Q: What is the target, and where is its site?

A: It is a bacterial thiamine-binding protein domain-containing protein. The site is mostly helical, with a loop and a little strand, and the binder is an antibody Fv. All structures and binding effects here are model predictions, not experimental findings.

Q: The target sequence is MAIVAVSIAPVGEGVSVSPWVARALKVLAAQDRVRYQVGPMFTTLEGDLDEILDLVRAMHEAMFEGGARRVSTVIKIDDRRDRPQTMEEKVAAVERQLQAGDGQGTAASGARPVAQGEQAPEAGQGARDAGARPS

The starting Fv, numbered sequentially along each chain, is VH: EVKLEESGGGLVQPGGSLKLSCAASGFTSSVYLMSWVRQTPDKRLELVAATMNFLRSSYYPDSVKGRFTISRDRAKNTLYLQMSSLKSEDTAMYYCTRESLGGGPDSYYWGQGTLVTVSA VL: DIVMTQSQKFMSTSVGDRVTVTCKASQNIRNFLAWYQQKPGQSPKGLIYSATSRLSGVPDRFIGSGSGTDFTLTISNVQSGDLAEYFCQQLYTRPRTFGAGTKLELK

The predicted pose of the binder on its target:
């Protein structure tokens, strides 16, 4: 199980990126073995690393088929082999560290992003996300 | 000119086996999904197998899982459906379909179909 | 599984009319919807992809609309060759389910 962040963008195709993001989403929607969550800068993938890399290559190639002449793809792989971790659990672990050490016995609150001087809204418990679908 | 041509249908006894073929020609898409879709006598459509050319795994609904296997011969541009343990409920017209995942106005095609009849 | 509902099994029309075929998804499928036409004795043929975009060779009188859960295929100036069965399919998640079809018949 790996968690992978991917950003795929054509180079030199004008200022609008949304038609290119839509092409990547069409590839993602055509399979159900890799979970995905679309973010503002990156799409996060969770699953078997070999299947994730096949899927990334498919998305990269779909940009060329859509008319791109040059494609830049950035991949960050988090391959944790000491224990499994989901995308949601990764965010929740950060929230627990933010609350550790003040000596108050409390139930874990929802995820709160680290902001300059303040916390952020609940990061959400649960497996649901905008891009994940059951098989 | 693009073309999908199915073959291999016929009459088979329950419990029997059949292998369908779909020859593809003229397609230029590099990221695509190939599927088998059946239309039963009541005109209902059901996808029974799918494979994407970049992925290692294939999809099957529960109604056929373990009985049907999709495969392809990349050199011949041919898609196969191996069917086994056939039941009367598998009687249908079987269509090969191809979807370009890069999108565009030429993004989805159906073959002409091959009839499978399962009867005692 | 996402259920695709075409509530009208049959629709009667006359040449020159305007008809609207409906398709409702049991959950949000964005614009991941296709429309197919099947004439008697033929295989299905693609009409619309991404809910609103015509496939190559499809006349302008076929208009796809909708997003989310509610979709329509409108046929203006119906021709005799448009008398066929029309199916929607969601392409959002597996299994990629179909509607049961709407048969367009001549009055």
């Amino acid at each position: 199980m790996a968690i992978v962040a991917v950003s795929i963008a054509p180079v030199g195709e004008g200022v609008s990126v949304s038609p290119w993001v839509a092409r990547a989403l069409k590839v993602l929607a055509a399979q159900d073995r890799v979970r995905y969550q679309v973010g503002p800068m990156f799409t996060t993938l969770e699953g078997d690393l070999d299947e994730i890399l096949d899927l990334v290559r498919a998305m990269h190639e779909a940009m060329f088929e859509g008319g791109a002449r040059r494609v830049s793809t950035v991949i960050k792989i988090d391959d944790r082999r000491d224990r499994p971790q989901t995308m949601e659990e990764k965010v929740a672990a950060v929230e627990r560290q933010l609350q550790a050490g003040d000596g108050q016995g409390t139930a874990a609150s929802g995820a709160r992003p680290v902001a300059q001087g303040e916390q952020a809204p609940e990061a959400g418990q649960g497996a649901r996300d905008a891009g994940a679908r059951p098989s | 000119e693009v073309k999908l041509e199915e073959s291999g249908g016929g009459l088979v006894q329950p419990g029997g086996s059949l292998k369908l073929s779909c020859a593809a020609s003229g397609f230029t898409s590099s990221v695509y999904l190939m599927s088998w879709v059946r239309q039963t006598p009541d005109k209902r459509l059901e996808l029974v197998a799918a494979t994407m050319n970049f992925l290692r795994s294939s999809y099957y609904p529960d109604s056929v899982k373990g009985r049907f296997t999709i495969s392809r011969d990349r050199a011949k541009n041919t898609l196969y459906l191996q069917m086994s343990s056939l039941k009367s409920e598998d009687t249908a017209m079987y269509y090969c379909t191809r979807e370009s995942l890069g999108g565009g106005p030429d993004s989805y095609y159906w073959g002409q179909g091959t009839l499978v009849t399962v009867s005692a | 599984d996402i259920v695709m509902t075409q509530s009208q099994k049959f629709m009667s029309t006359s040449v020159g009319d305007r008809v609207t075929v409906t398709c409702k998804a049991s959950q949000n499928i964005r614009n991941f919807l296709a429309w197919y036409q099947q004439k008697p004795g033929q295989s299905p043929k693609g009409l619309i992809y991404s809910a609103t975009s015509r496939l190559s060779g499809v006349p302008d009188r076929f208009i796809g609309s909708g997003s989310g859960t509610d979709f329509t295929l409108t046929i203006s100036n119906v021709q005799s060759g448009d008398l066929a069965e029309y199916f929607c399919q969601q392409l959002y998640t597996r299994p990629r389910t179909f509607g049961a079809g709407t048969k367009l018949e001549l009055k």

If we make light p.Phe32Val, do we lose affinity?

A: No, predicted affinity is about the same, and the start remains the running best. Light Phe32 rests against target Leu25 and Ala29, while the smaller valine finds no lasting contact. The pose shifts and light Arg96 leaves target Ala30. The contacts don't explain why these losses cost so little.

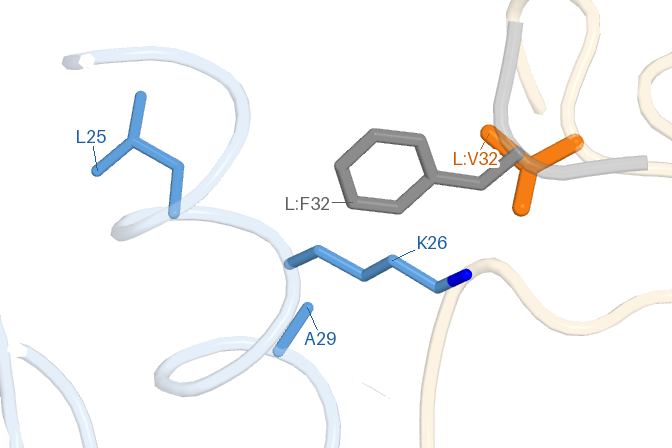
Light p.Phe32Val near target Leu25, Lys26 and Ala29, with the old side chain gray, the new one orange and target residues blue. Each close-up shows one of several predicted models, with close polar atoms joined by dashes; the text follows the consensus of the predictions, so the two can differ.

Q: Should heavy p.Met52Gly go into the affinity-maturation round?

A: No; it seems to undermine predicted binding severely. Heavy Met52, in CDR-H2, covers target Val27 and Ala30, and with glycine the Fv cannot be placed reliably. Removing the side chain probably empties a hydrophobic contact and makes the loop more flexible.

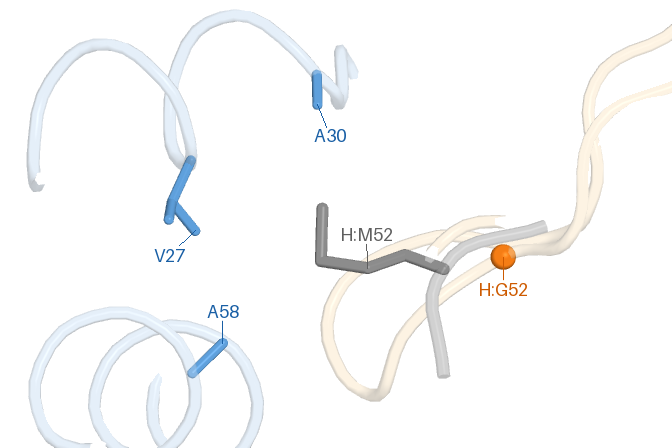
Heavy p.Met52Gly overlaid on the earlier pose, near target Val27, Ala30 and Ala58.

Q: Would heavy p.Gly104Asp tighten or loosen the grip on the target?

A: Tighten it, by prediction, and this design becomes the running best. The glycine has no stable contact, whereas the aspartate forms a salt bridge with target Arg23. Heavy Gly102 also gains a backbone-to-backbone hydrogen bond with target Gly66, so the benefit may combine charge pairing with a better seated CDR-H3.

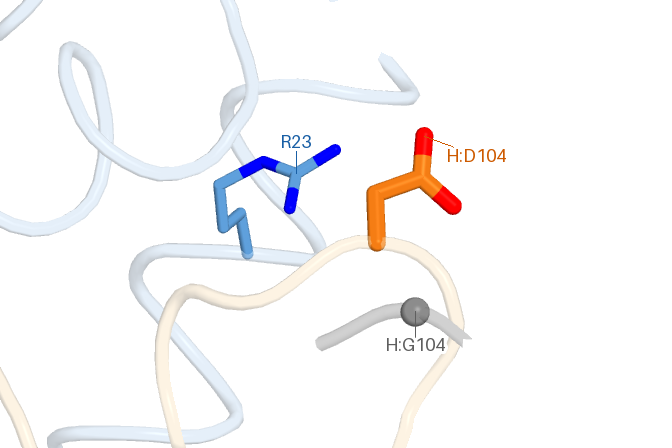
Heavy p.Gly104Asp beside target Arg23.

Q: Would heavy p.Met52Arg with heavy p.Phe54Gln likely compromise the hold on the target?

A: Yes, the predicted hold is far weaker, with no dependable pose. Heavy Met52 covers target Val27 and Ala30, and heavy Phe54 lies along target Arg57, Ala58 and Glu61. Polar replacements plausibly suit these packing roles poorly, though the two effects cannot be separated.

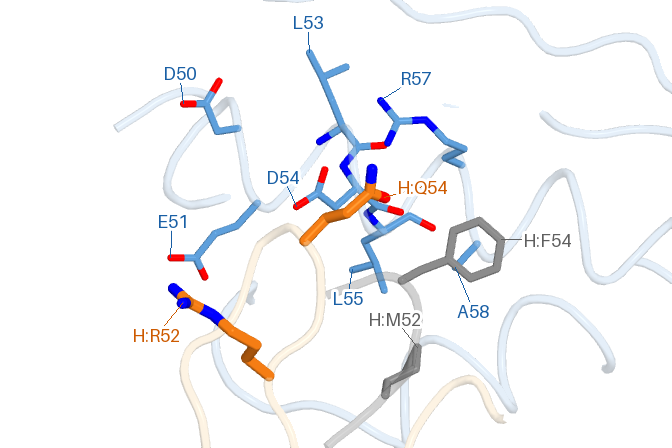
Heavy p.Met52Arg and p.Phe54Gln overlaid on the earlier pose, near target Asp54, Leu55, Arg57 and Ala58.

Q: Would heavy p.Leu101Val with heavy p.Gly102Asp be a step backward?

A: Yes, predicted binding worsens greatly, and the pose is uncertain. In the running best, heavy Leu101 presses against target Lys26 and Ala30, while the heavy Gly102 backbone hydrogen-bonds to target Arg23 and Gly66. Valine may fall short, or aspartate may crowd that close backbone approach.

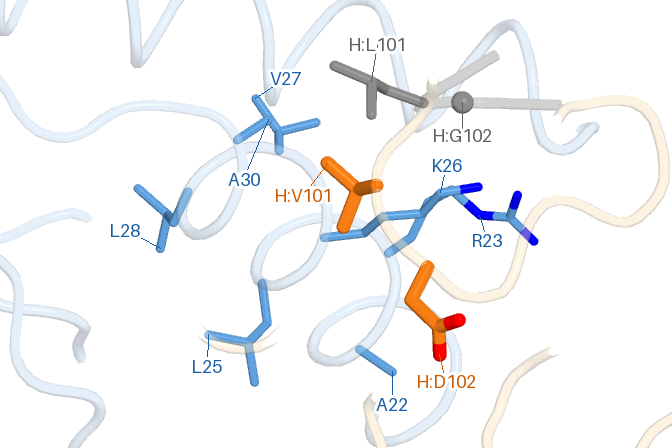
Heavy p.Leu101Val and p.Gly102Asp overlaid on the earlier pose, near target Arg23, Lys26 and Ala30.

Q: Rank heavy p.Gly103Lys with light p.Phe32Tyr against the running best: which binds more strongly?

A: The running best is predicted to bind far more strongly. Heavy Gly103 only grazes target Arg23 and Glu65, and light Phe32 meets target Leu25 and Ala29. Lysine might be repelled by that arginine, or tyrosine's hydroxyl might fit the nonpolar patch badly, but there is no trustworthy pose to check.

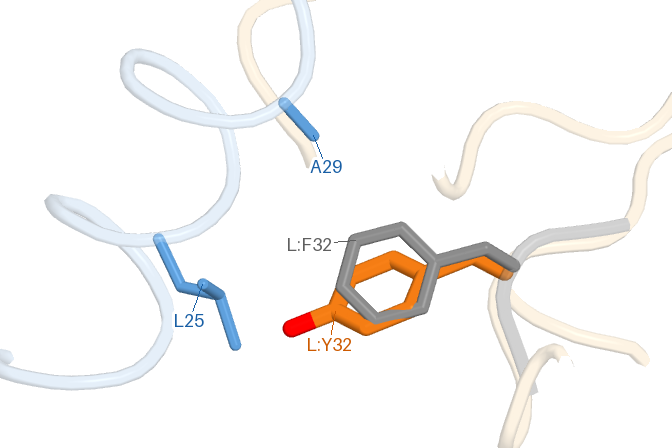
Light p.Phe32Tyr overlaid on the earlier pose, near target Leu25 and Ala29.

Q: If we make heavy p.Ser30Arg and light p.Thr93Gln, do we lose affinity?

A: No, we gain predicted affinity, and both edits join the running best. Heavy Ser30, in CDR-H1, hydrogen-bonds to target Glu61 and Glu65. Arginine lies against both, forms a salt bridge with Glu61 and keeps the backbone bond to Glu65. Light position 93 has no persistent contact before or after. Charge pairing is the likelier explanation, although neither edit appears alone.

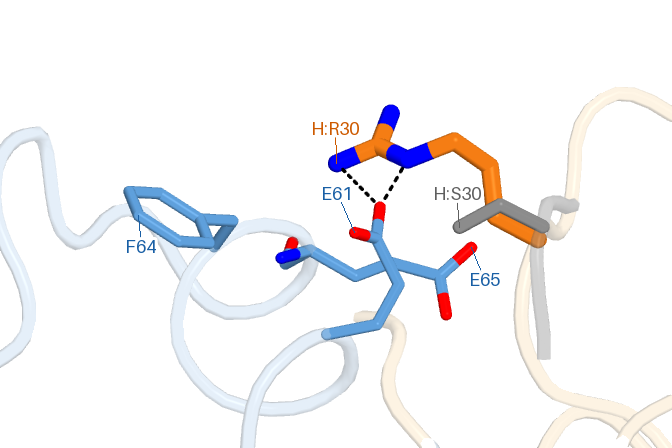
Heavy p.Ser30Arg near target Glu61, Phe64 and Glu65, with the old binder overlaid on the new pose.

Q: Should heavy p.Glu99Gln with light p.Arg96Leu go into the maturation round?

A: No; the pair seems to weaken predicted binding. Heavy position 99 loses its faint contact with target Lys26, and light position 96 goes from resting on target Ala30 to brushing Ala29. As the pose moves, heavy Leu101 leaves target Lys26, and the salt bridges from heavy Asp104 to target Arg23 and heavy Asp106 to target Lys26 break. One or both original residues may help position CDR-H3.

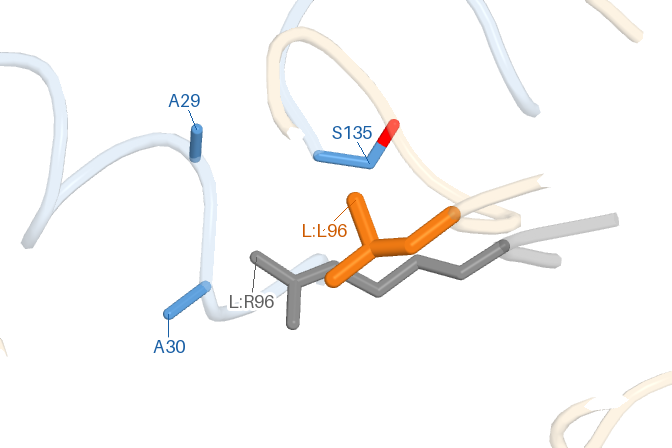
Light p.Arg96Leu near target Ala29, Ala30 and Ser135.

Q: Would heavy p.Leu33Trp with heavy p.Glu99Trp tighten or loosen the grip?

A: Loosen it greatly, the model predicts. Both original residues have only marginal contacts. Heavy Trp33 now reaches target Val27 and Ala30, and heavy Trp99 meets Ala30 and the target's tail, Arg133 to Ser135. But the pose changes: heavy Met52 and Leu101 lose target Ala30, and heavy Ser100 loses its backbone bond to target Lys26. The bulky rings seem to displace better-fitting contacts.

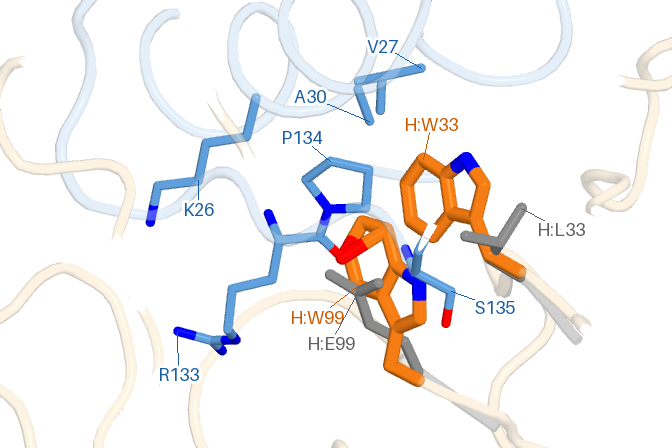
Heavy p.Leu33Trp and p.Glu99Trp near target Val27, Ala30 and Arg133 to Ser135.

Q: Would heavy p.Gly103Gln with light p.Arg30Leu likely compromise the hold?

A: Unlikely; the predicted hold tightens, and both edits enter the running best. Heavy Gln103 settles against target Glu65, which glycine only skims. Light Leu30 gives up arginine's slight contact with target Ala120 and Glu122. The pose shifts and heavy Asp104 loses its bridge to target Arg23, so that bridge appears dispensable here. The new packing may help, but either edit could be responsible.

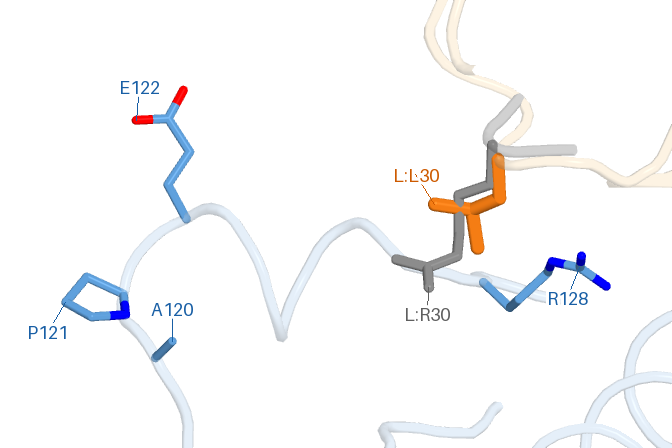
Light p.Arg30Leu near target Ala120, Pro121, Glu122 and Arg128.

Q: Would light p.Phe32Arg be a step backward?

A: Yes, predicted binding worsens. Phenylalanine's packing on target Leu25 and Ala29 gives way to glancing contacts with target Lys26 and Ala29, in an altered pose that restores the bridge from heavy Asp104 to target Arg23. Since valine is tolerated in the starting design, the trouble may be positive charge beside target Lys26 more than the missing ring.

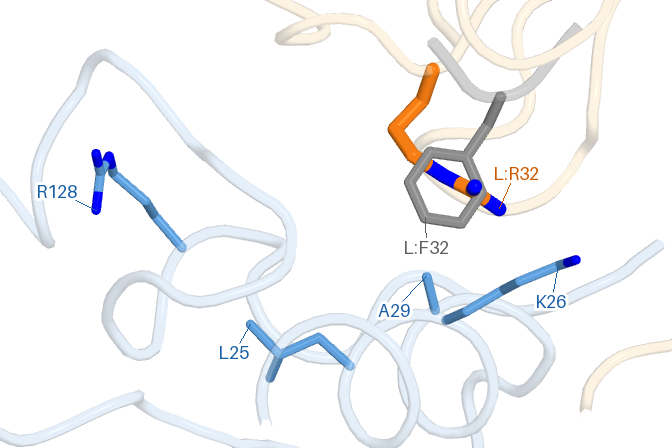
Light p.Phe32Arg near target Leu25, Lys26, Ala29 and Arg128.

Q: Rank heavy p.Gly102Asn against the running best: which binds more strongly?

A: The running best, by a wide predicted margin. Asparagine loses glycine's backbone bonds to target Arg23 and Gly66 and merely brushes Arg23 and Glu65. The Fv shifts, gaining a salt bridge from light Arg94 to target Asp32. However, heavy Asp106 loses target Lys26, light Phe32 loses target Leu25, and light Arg96 loses target Ala30. This part of CDR-H3 probably needs glycine's small size or backbone freedom.

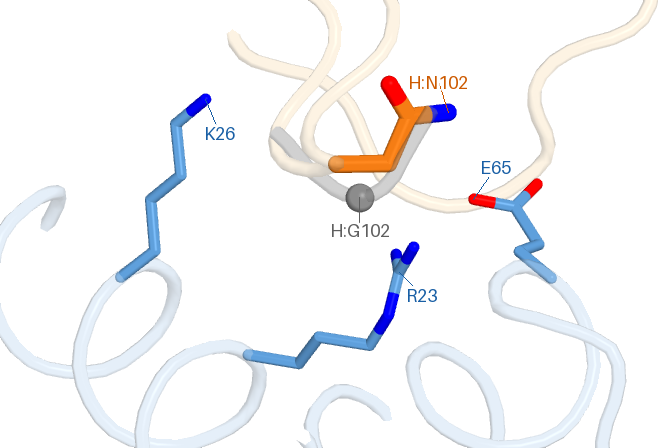
Heavy p.Gly102Asn near target Arg23, Lys26 and Glu65, with the old binder overlaid on the new pose.

Q: If we make heavy p.Val31Leu, do we lose affinity?

A: Yes, predicted affinity falls sharply. Valine sits against target Glu61 and Ala62, with a backbone bond to Glu65. Leucine adds target Ala58 but loses that bond. In the shifted pose, heavy Phe54 leaves target Arg57 and Glu61 for Val27, which heavy Met52 loses. The longer side chain seems to push CDR-H2 out of place, and the return of the heavy Asp104 bridge does not make up for it.

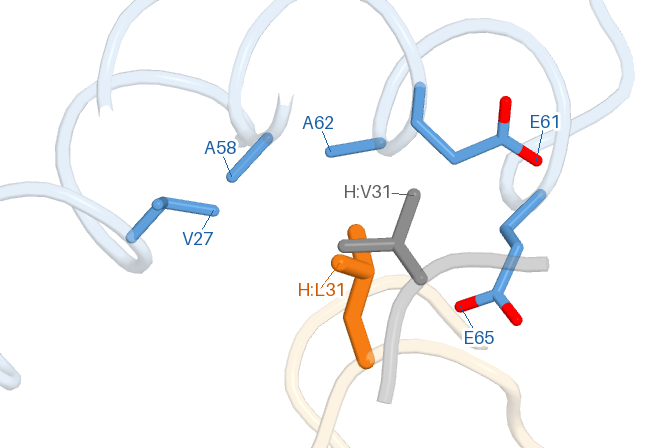
Heavy p.Val31Leu near target Ala58, Glu61, Ala62 and Glu65.

Q: Should heavy p.Ser57Gly with light p.Phe32Tyr go into the maturation round?

A: No; predicted binding suffers badly, and no convincing pose emerges. Glycine removes the side chain at a position touching target Arg33, and tyrosine adds a hydroxyl near target Leu25 and Ala29. This tyrosine also appears in an earlier pair that fares badly, which casts suspicion on it without isolating it.

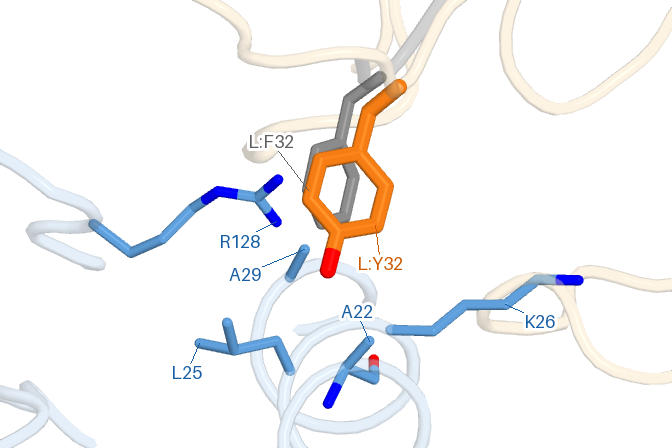
Light p.Phe32Tyr overlaid on the earlier pose, near target Leu25, Lys26 and Ala29.

Q: Would heavy p.Gly102Ser with light p.Arg96Lys tighten or loosen the grip?

A: Loosen it substantially, according to the prediction. Serine keeps the backbone bond to target Arg23, touches Ala62 and hydrogen-bonds to Glu65, but loses the bond to Gly66. Lysine barely reaches target Ala30, where arginine packs. The result fits a need for glycine at heavy position 102, though the lysine may contribute.

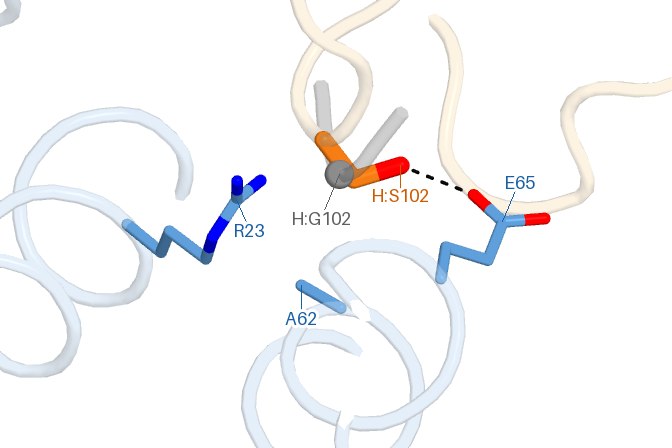
Heavy p.Gly102Ser near target Arg23, Ala62 and Glu65.

Q: Would heavy p.Phe54Tyr likely compromise the hold?

A: Unlikely; the predicted hold stays about the same, and the running best keeps phenylalanine. Both rings lie along target Arg57, Ala58 and Glu61. The ring seems to do the work, with the hydroxyl accommodated but adding no evident bond.

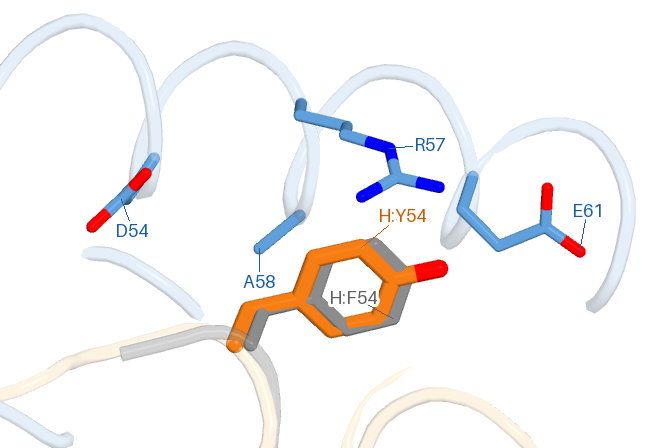
Heavy p.Phe54Tyr near target Asp54, Arg57, Ala58 and Glu61.

Q: Would heavy p.Val31Leu with light p.Tyr92Trp be a step backward?

A: Yes, predicted binding worsens. Leucine again loses the backbone bond to target Glu65, and heavy Met52 and Phe54 shift as before. Light Tyr92 only skims target Ala29 and Tyr36, whereas tryptophan packs against Leu25 and Ala29. The drop is smaller than with leucine alone, so tryptophan may partly compensate, though its effect alongside heavy Val31 is unknown.

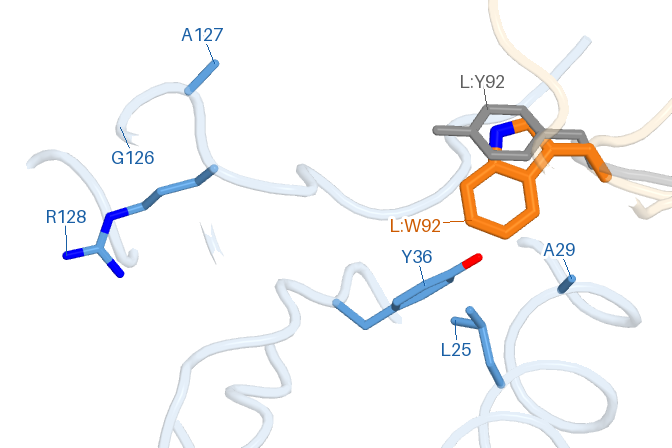
Light p.Tyr92Trp near target Leu25, Ala29 and Tyr36.

Q: Which design is best overall?

A: The one carrying heavy p.Ser30Arg, p.Gly103Gln and p.Gly104Asp with light p.Arg30Leu and p.Thr93Gln. It is predicted to bind far better than the start, and its interface is modelled with confidence.

Its sequence is VH: EVKLEESGGGLVQPGGSLKLSCAASGFTSRVYLMSWVRQTPDKRLELVAATMNFLRSSYYPDSVKGRFTISRDRAKNTLYLQMSSLKSEDTAMYYCTRESLGQDPDSYYWGQGTLVTVSA VL: DIVMTQSQKFMSTSVGDRVTVTCKASQNILNFLAWYQQKPGQSPKGLIYSATSRLSGVPDRFIGSGSGTDFTLTISNVQSGDLAEYFCQQLYQRPRTFGAGTKLELK

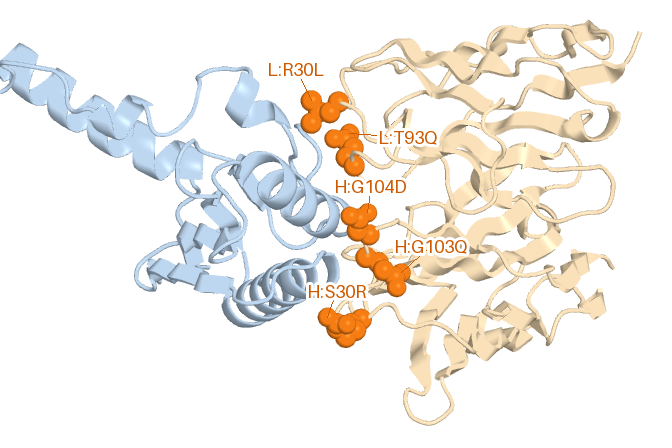
The final complex, with the target pale blue, the binder pale orange and the side chains that differ from the start as orange spheres.

Q: What does this target want from a binder?

A: The predictions favor nonpolar packing bordered by matched charges. Heavy Met52 and Leu101 cover the patch around target Val27 and Ala30, with light Arg96 alongside. An aromatic ring at heavy position 54 lies over target Ala58, and compact heavy Val31 fits by target Ala62. Glycine at heavy position 102 lets the backbone bond to target Arg23 and Gly66.

Around these, heavy Arg30 and Arg56 pair with target Glu61 and Asp54, heavy Asp106 pairs with target Lys26, and heavy Gln103 rests on target Glu65. Aspartate is favored at heavy position 104, although its salt bridge comes and goes.

The predictions argue against removing the heavy Met52 side chain, enlarging heavy Val31 or Gly102, crowding target Ala30 with paired tryptophans, and placing arginine, or possibly tyrosine, at light position 32. They favor new contacts that leave this core packing and its backbone bonds intact.